# A minibinder against an Hpt domain protein from Tranquillimonas rosea

The target was an Hpt domain-containing protein from Tranquillimonas rosea, possibly just one domain of it.

Target sequence: MNRASSQAQFDGQVSAIRDQFLAGLPDRILEMEALCVALRRAPDRGRIDQLGMHLHKIAGIAGSLGYARLGETARRADATVSQAPAEASAAALWHEIEAQVEQCLDDMEDALDALDRSA

The starting minibinder, 94 residues long: SFLLMELKTKKGINLKVIPIPEEDADEDDVDEYSFLVRFTLDGKARYVFITKDGIYISERLGPVSEEEEKKIIEIAKEARELAKEALAEVLAAR

The predicted pose of the binder on its target:
Amino acid sequence: MNRASSQAQFDGQVSAIRDQFLAGLPDRILEMEALCVALRRAPDRGRIDQLGMHLHKIAGIAGSLGYARLGETARRADATVSQAPAEASAAALWHEIEAQVEQCLDDMEDALDALDRSA
Amino acid sequence: SFLLMELKTKKGINLKVIPIPEEDADEDDVDEYSFLVRFTLDGKARYVFITKDGIYISERLGPVSEEEEKKIIEIAKEARELAKEALAEVLAAR
């Protein structure tokens, strides 16, 4: 068994997954920013749940790609949204996660900025 | 979910735009939407929020110089007109 060849294939797959994740970040950031704008105007459980879907997807992969703080921050915010009862106050829930969502946005922009510098 | 529009300025700057209805908006009235805009200028991502009250430039990626601000605002003004036109077409089609 050629371990060097198997390791190269593994690294190539991780790099491709990271490239795809980063390629999707501009759209994800913009959609999450739009949700934040709407929620600051009027907290709404449906839009919080849409943020939760973004947070869940980020939490599921970001740590494995080397974005540890992004992954952990997204995991905490996702857990808060997912564990909230259906009748929870949307305003209270939004204020509970808002700083974590802003941190995720900062960390995603930092990831894009680091990519641009290395190109 | 929000509508994501992809537009291009006359000088070829690619725009990603999300229209966001104002509070209590008539969602059939294009003039009752704000626009969140992303584009790249001189290798840097720029975010601009366009409302009826003004054009607000994000400083998430750091401070914006006066010269950068002038360029970004010019692009944002064109983006507003393009976004209004594109949104009006979408609304008329439903």

The site lay mostly along two helical stretches of the target. One ran from P26 to R41 and presented the hydrophobic L30, A34 and V37 among charged neighbours. The other, from E102 to D116, was rich in acidic side chains. The binder met this surface with several strands and their adjoining loops.

All structures and outcomes here were computed rather than measured, with each effect judged by comparing predicted interfaces. Every mutant was made from, and compared with, the best design up to that point, called the template.

## The loop at 60 and the second strand

Carrying R60L, the binder was predicted to interact with the target far more weakly than the starting template did. The arginine had made salt bridges to target E33, E102 and D106, hydrogen-bonded to the E102 backbone and leaned on L105. The mutant could not be placed reliably, probably because leucine offered nothing to that cluster of carboxylates.

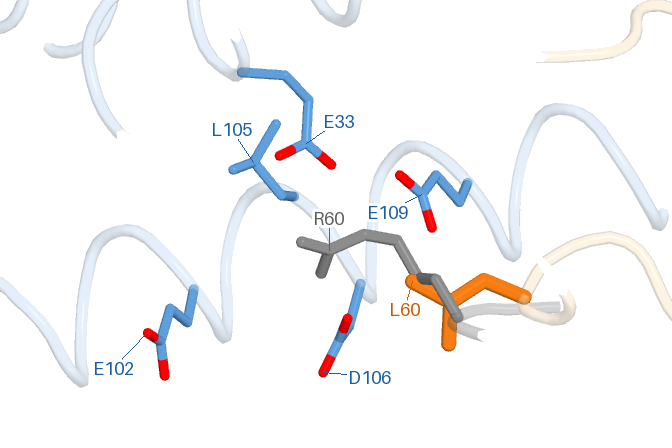
R60L beside target E33, E102, L105, D106 and E109, with the old side chain gray, the new one orange and target residues blue. The close-ups each come from a single predicted structure, whose polar contacts are dashed; the discussion ignores those that don't recur across predictions.

For I18L, the predicted verdict was a severely impaired binder. On the second strand, I18 had rested against target L30, E31 and A34, whereas the mutant had no dependable binding geometry. Isoleucine's beta-branching suits a strand and may have fitted this patch better than leucine, despite their equal size.

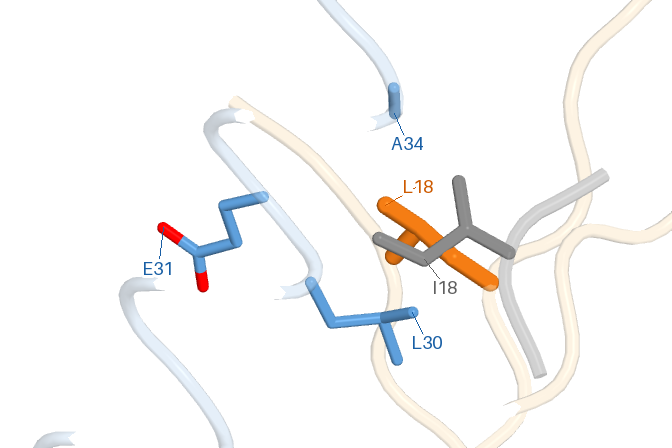
I18L with target L30, E31 and A34.

## The loops at 22 and the N-terminus

Predicted affinity improved greatly over the template with E22Y and F49G together. In the binder loop, E22's salt bridge to target R41 gave way to a tyrosine lying against that arginine, while on the fourth strand glycine gave up F49's contact with target V37. Binder E23 now reached target A42, and binder P21 lost its backbone hydrogen bond to R41. This comparison could not divide the credit, and both mutations entered the template.

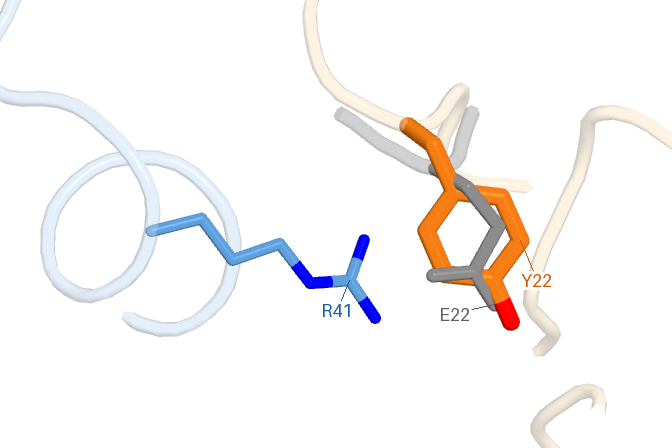
E22Y with target R41.

Of the new template and its Y22E revertant, the better predicted binder was the template, by far. With glutamate back in place of the ring that had lain on target R41, no convincing complex emerged. Tyrosine therefore mattered, at least with glycine at binder position 49. An aromatic face may have served this arginine better than a salt bridge, which has to compete with water.

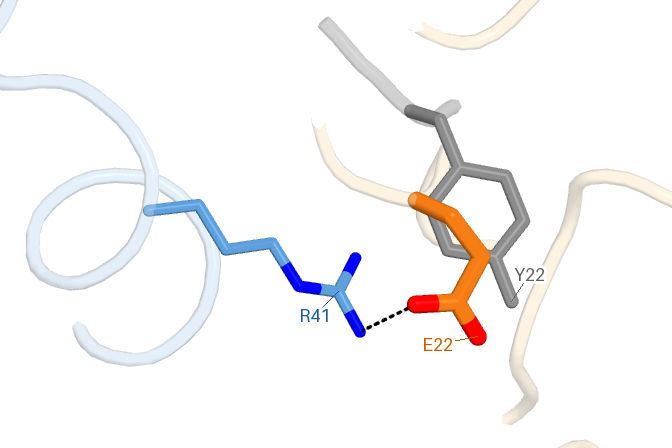
Y22E with target R41.

With F2V, the modelled interaction was much weaker than the template's. In the binder's N-terminal loop, F2 had covered target A34 and L35. Valine touched E31 and L35 instead, and binder I20 and P21 gained backbone hydrogen bonds to target R41. Valine may have been too small here, though the contacts alone did not explain so large a loss.

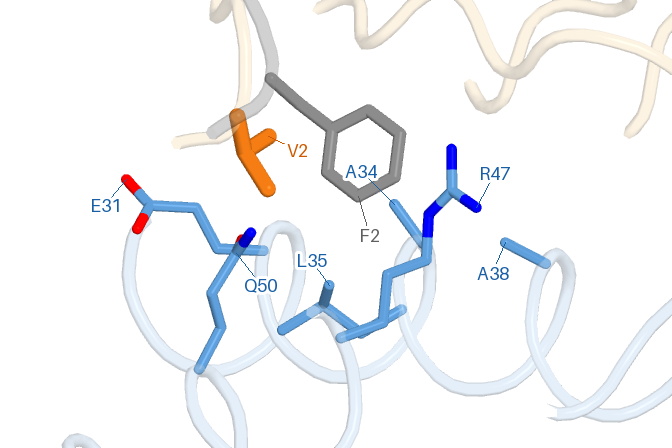
F2V with target E31, A34, L35, A38, R47 and Q50.

## Along the target helix toward R41

The S34N and A45T mutant was judged a much poorer binder in the prediction. On the third strand, binder S34 had hydrogen-bonded to target R41, while A45 on the fourth had only grazed target E109. The mutant had no trustworthy placement. Asparagine might have spoiled the hydrogen bond, or threonine crowded its neighbours, but the two effects were not separated.

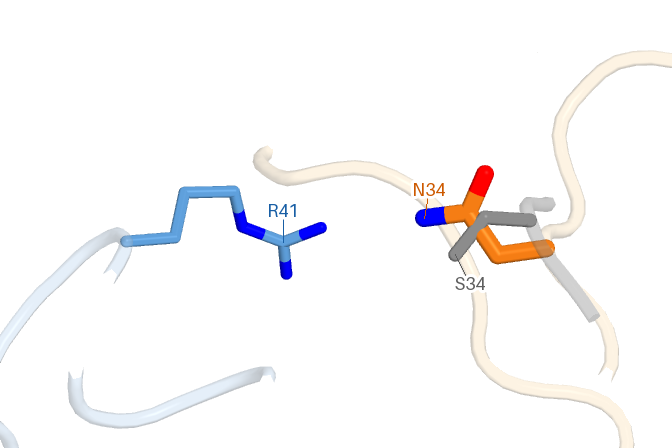
S34N with target R41.

Computed affinity fell steeply from the template with F2N and E23M. Asparagine merely brushed target E31, L35 and Q50, where phenylalanine had sat against A34 and L35. Methionine kept the glutamate's contact with target A42. Lost hydrophobic packing at binder position 2 seemed the likelier cause, although E23M could have contributed.

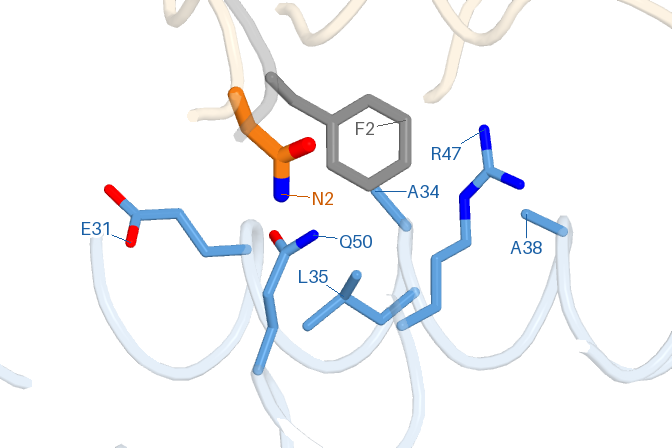
F2N with target E31, A34, L35, A38, R47 and Q50.

Between the template and G49Q, the prediction strongly preferred the mutant. Glycine had made no persistent contact, whereas glutamine reached from the fourth strand to lie against target V37 and hydrogen-bond to R41. It plausibly filled a vacancy with a side chain suited to a partly hydrophobic, partly polar spot. Binder R60 also came near the like-charged target R40, without cancelling the gain. G49Q was carried forward.

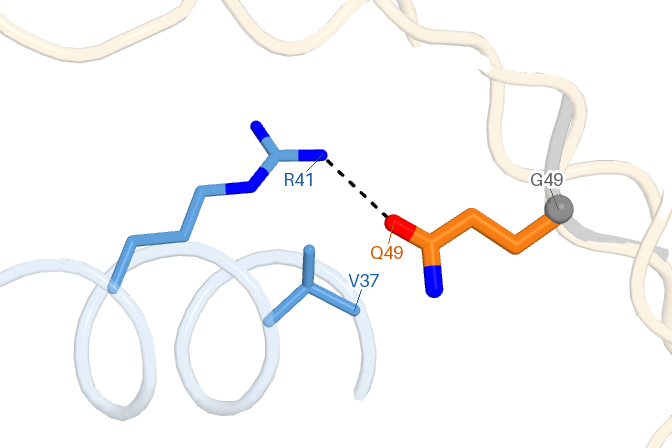
G49Q with target V37 and R41.

## The acidic patch and the middle of the sheet

Bearing R60S, the binder was expected to hold the target far less tightly than the template did. Serine made no lasting contact, giving up the salt bridges to target E33, E102 and D106, the bond to the E102 backbone and the packing against L105. Any relief from removing the charge near target R40 apparently fell well short of compensating.

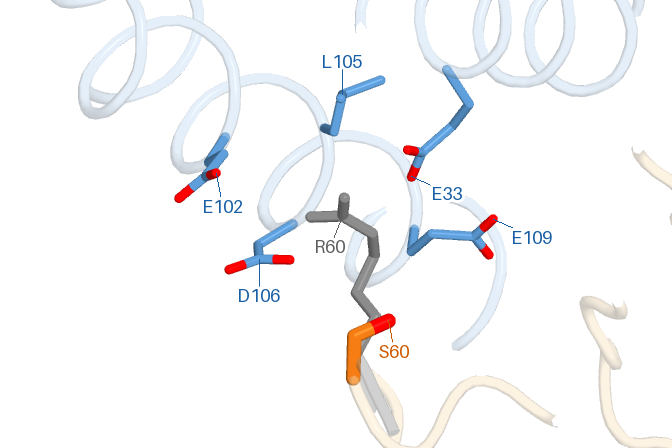
R60S with target E33, E102, L105, D106 and E109.

The computed verdict on Y47T was an improved binder. This fourth-strand tyrosine had contacted target I29, L30 and E109 and hydrogen-bonded to E109, while threonine only skimmed L30, E33 and E109. However, binder R60 now pressed against target D106 and E109 and was no longer close to R40, and binder L61 reached target D113. Removing the bulky ring may have let that loop settle onto the acidic helix. Y47T joined the template.

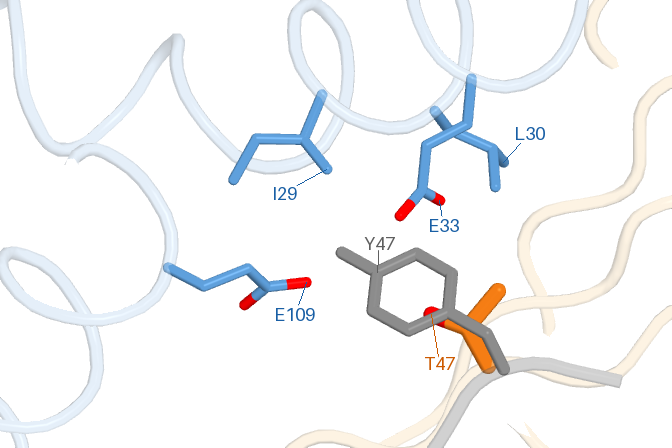
Y47T with target I29, L30, E33 and E109.

Predicted affinity showed no real departure from the template with L36M. On the third strand, methionine preserved leucine's contacts with target L30, E33 and A34 and added V37, while binder R60 lost its packing against target D106. Either hydrophobic side chain seemed adequate, and leucine stayed.

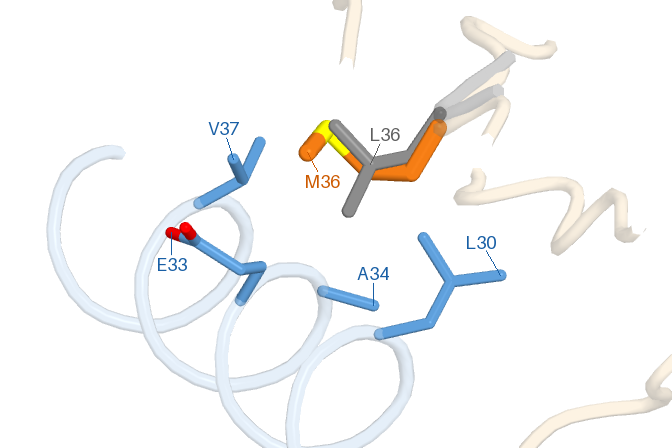
L36M with target L30, E33, A34 and V37.

Set against the E23K and R60F mutant, the template was the better predicted binder. Lysine still touched target A42. Phenylalanine lay along target D106, E109 and D110 but made none of the arginine's salt bridges or its hydrogen bond. Binder L4, I18 and R38 lost contact with target D27, E31 and P26 respectively, though binder I20 gained a backbone hydrogen bond to R41. The missing charge pairs probably hurt, but neither mutation was tested alone.

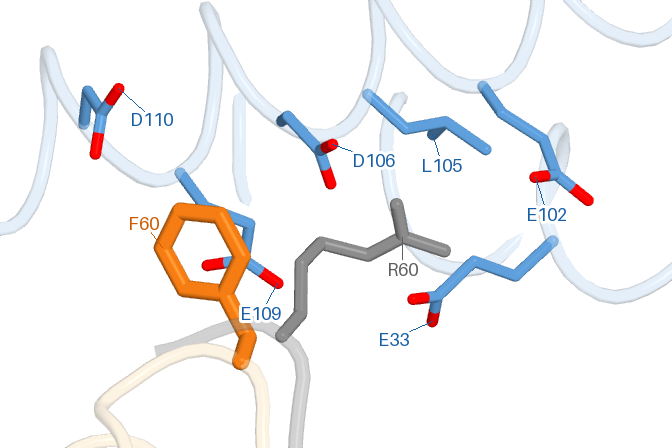
R60F with target E33, E102, L105, D106, E109 and D110.

## Loop positions 23 and 2

Carrying E23D, the binder formed a modelled interaction that roughly matched the template's. The shorter acid kept both the charge and the contact with target A42, suggesting that reach mattered little in this part of the loop. The template kept glutamate.

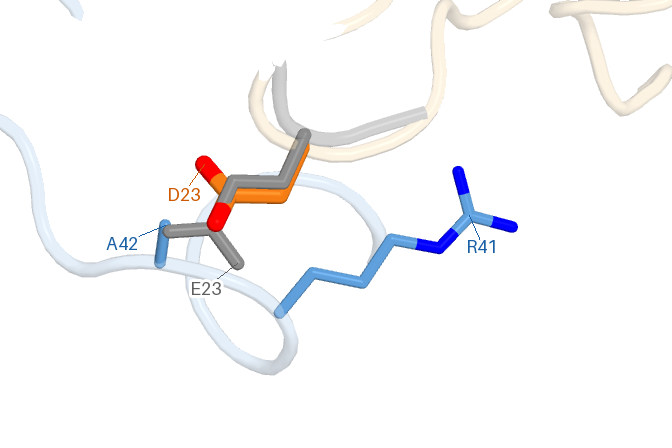
E23D with target R41 and A42.

F2I came out of the prediction as an equivalent binder and was not adopted. Isoleucine exchanged phenylalanine's contact with target A34 for one with E31 and retained L35. Valine had touched the same residues and fared far worse, so the contacts did not explain the difference. Isoleucine's extra carbon may have helped, or the later template may have been more forgiving.

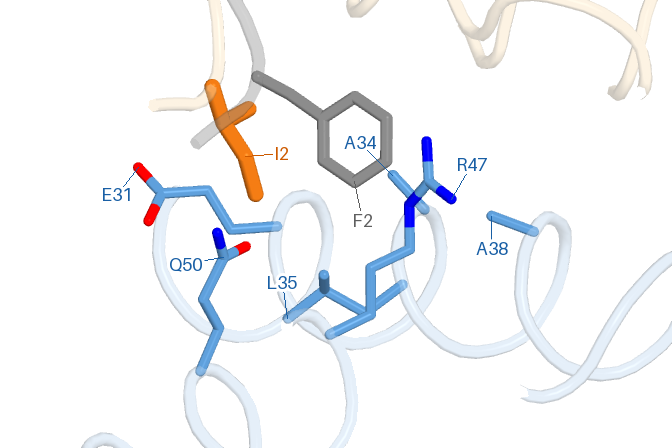
F2I with target E31, A34, L35, A38, R47 and Q50.

## Across the strands and out to the binder's helix

Expected affinity declined from the template with I20M and R38K. On the second strand, methionine kept isoleucine's contacts with target A34 and V37, adding A38 and a backbone hydrogen bond to R41. On the third, lysine kept the contact with target L30 and the salt bridge to E109, gained one to E33 and lost P26. Binder K16 shifted its packing from target D27 to L30, while binder L4 and I18 lost target D27 and E31. The loosening at that end of the helix may have outweighed the gains, with neither mutation singled out.

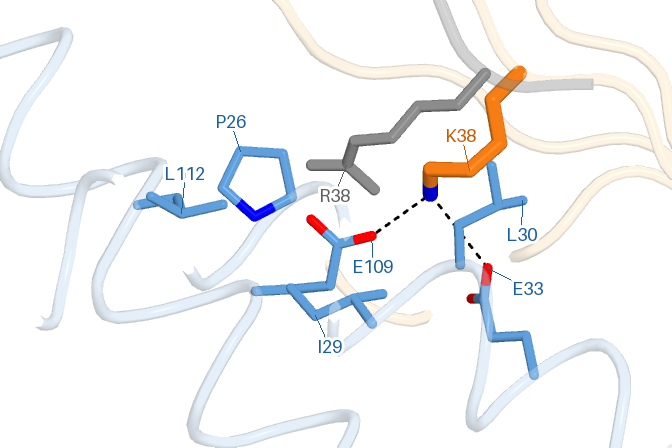
R38K with target P26, I29, L30, E33, E109 and L112.

Of the template and K70A, neither was predicted to bind better, so lysine remained. In the binder's first helix, neither side chain engaged the target consistently, which fitted the neutral result. Binder K16 lost its packing against target D27 at no evident cost.

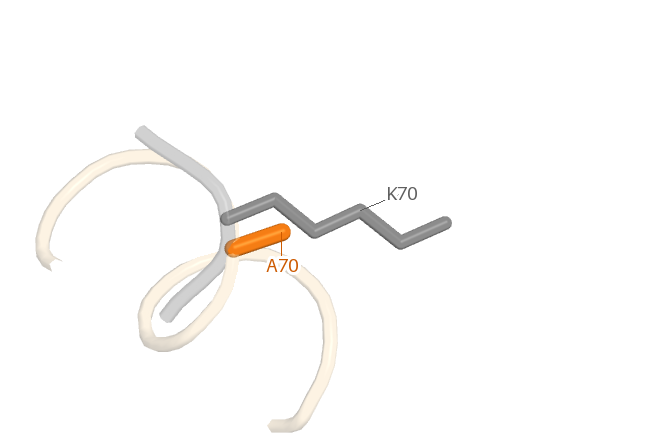
K70A, with no target residue near enough to be drawn.

With F2M and S34Q, the computed interaction was about as strong as the template's. Methionine covered target A34 and L35, as phenylalanine had, and added E31. Glutamine made only glancing contact with target V37 and R41, and the hydrogen bonds to R41 from binder positions 34 and 49 both disappeared. Either those bonds were dispensable or methionine made up for them. Neither mutation was kept.

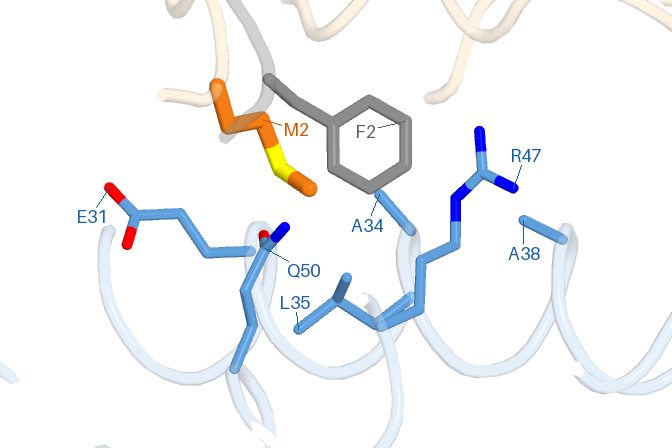
F2M with target E31, A34, L35, A38, R47 and Q50.

## Facing target D27 and the acidic helix

The predicted verdict for K16R was a comparable binder, leaving the template unchanged. On the second strand, arginine preserved lysine's salt bridge to target D27 but not its packing against that residue. A positive charge of either shape appeared to serve.

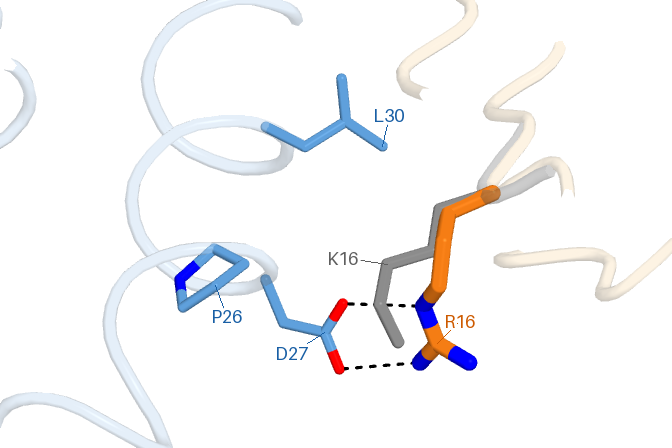
K16R with target P26, D27 and L30.

Modelled affinity dropped far below the template's with R60L and L61Y. Leucine at 60 touched target L105 and D106 but lacked all of arginine's polar interactions, and tyrosine at 61 kept target E109 while losing D113. Binder L4 and R38 came away from target D27 and P26, and binder I20 gained a backbone hydrogen bond to R41. The loss agreed with that of R60L alone on the starting design, leaving the tyrosine's share unknown.

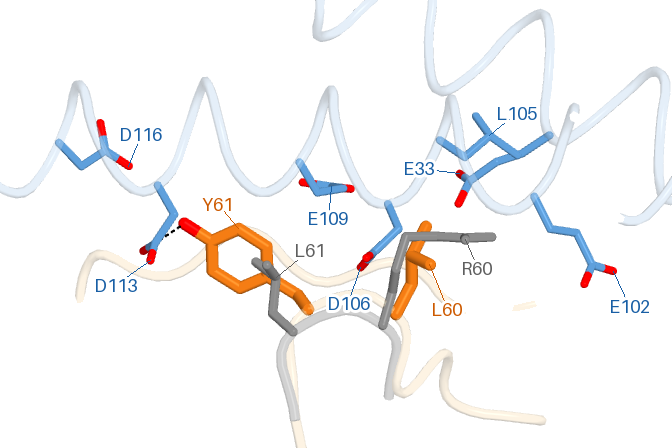
R60L and L61Y with target E33, E102, L105, D106, E109, D113 and D116.

## The whole interface

The best design was the template established by Y47T. It differed from the start by E22Y, F49Q (by way of glycine) and Y47T, and was predicted to bind far better, with a confidently modelled interface.

Its sequence: SFLLMELKTKKGINLKVIPIPYEDADEDDVDEYSFLVRFTLDGKARTVQITKDGIYISERLGPVSEEEEKKIIEIAKEARELAKEALAEVLAAR

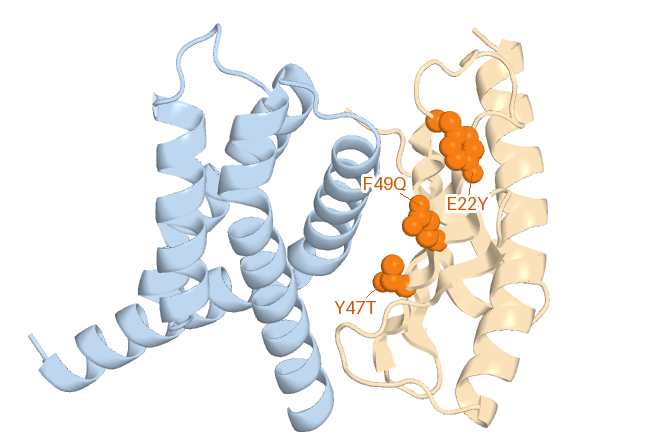
The final complex, with the target pale blue, the binder pale orange and the side chains that differ from the start as orange spheres.

The predictions favored a binder with a hydrophobic centre and well-matched partners for the charges around it. Binder I18, I20 and L36 covered target L30, A34 and V37, with isoleucine strongly preferred to leucine at 18 and methionine tolerated at 36. Arginine at binder position 60 answered target E33, E102 and D106, and every mutant lacking it fared worse. Near target R41, the favored binder residues were tyrosine at 22 and glutamine at 49, while at 47 the smaller threonine did better than tyrosine.

Toward the edges, the predictions favored a sizeable hydrophobic residue at binder position 2, and accepted lysine or arginine at 16 and either acid at 23. They argued against leucine or serine at 60, glutamate at 22, glycine at 49 and valine at 2, and against the pairs S34N with A45T, F2N with E23M, E23K with R60F, and I20M with R38K.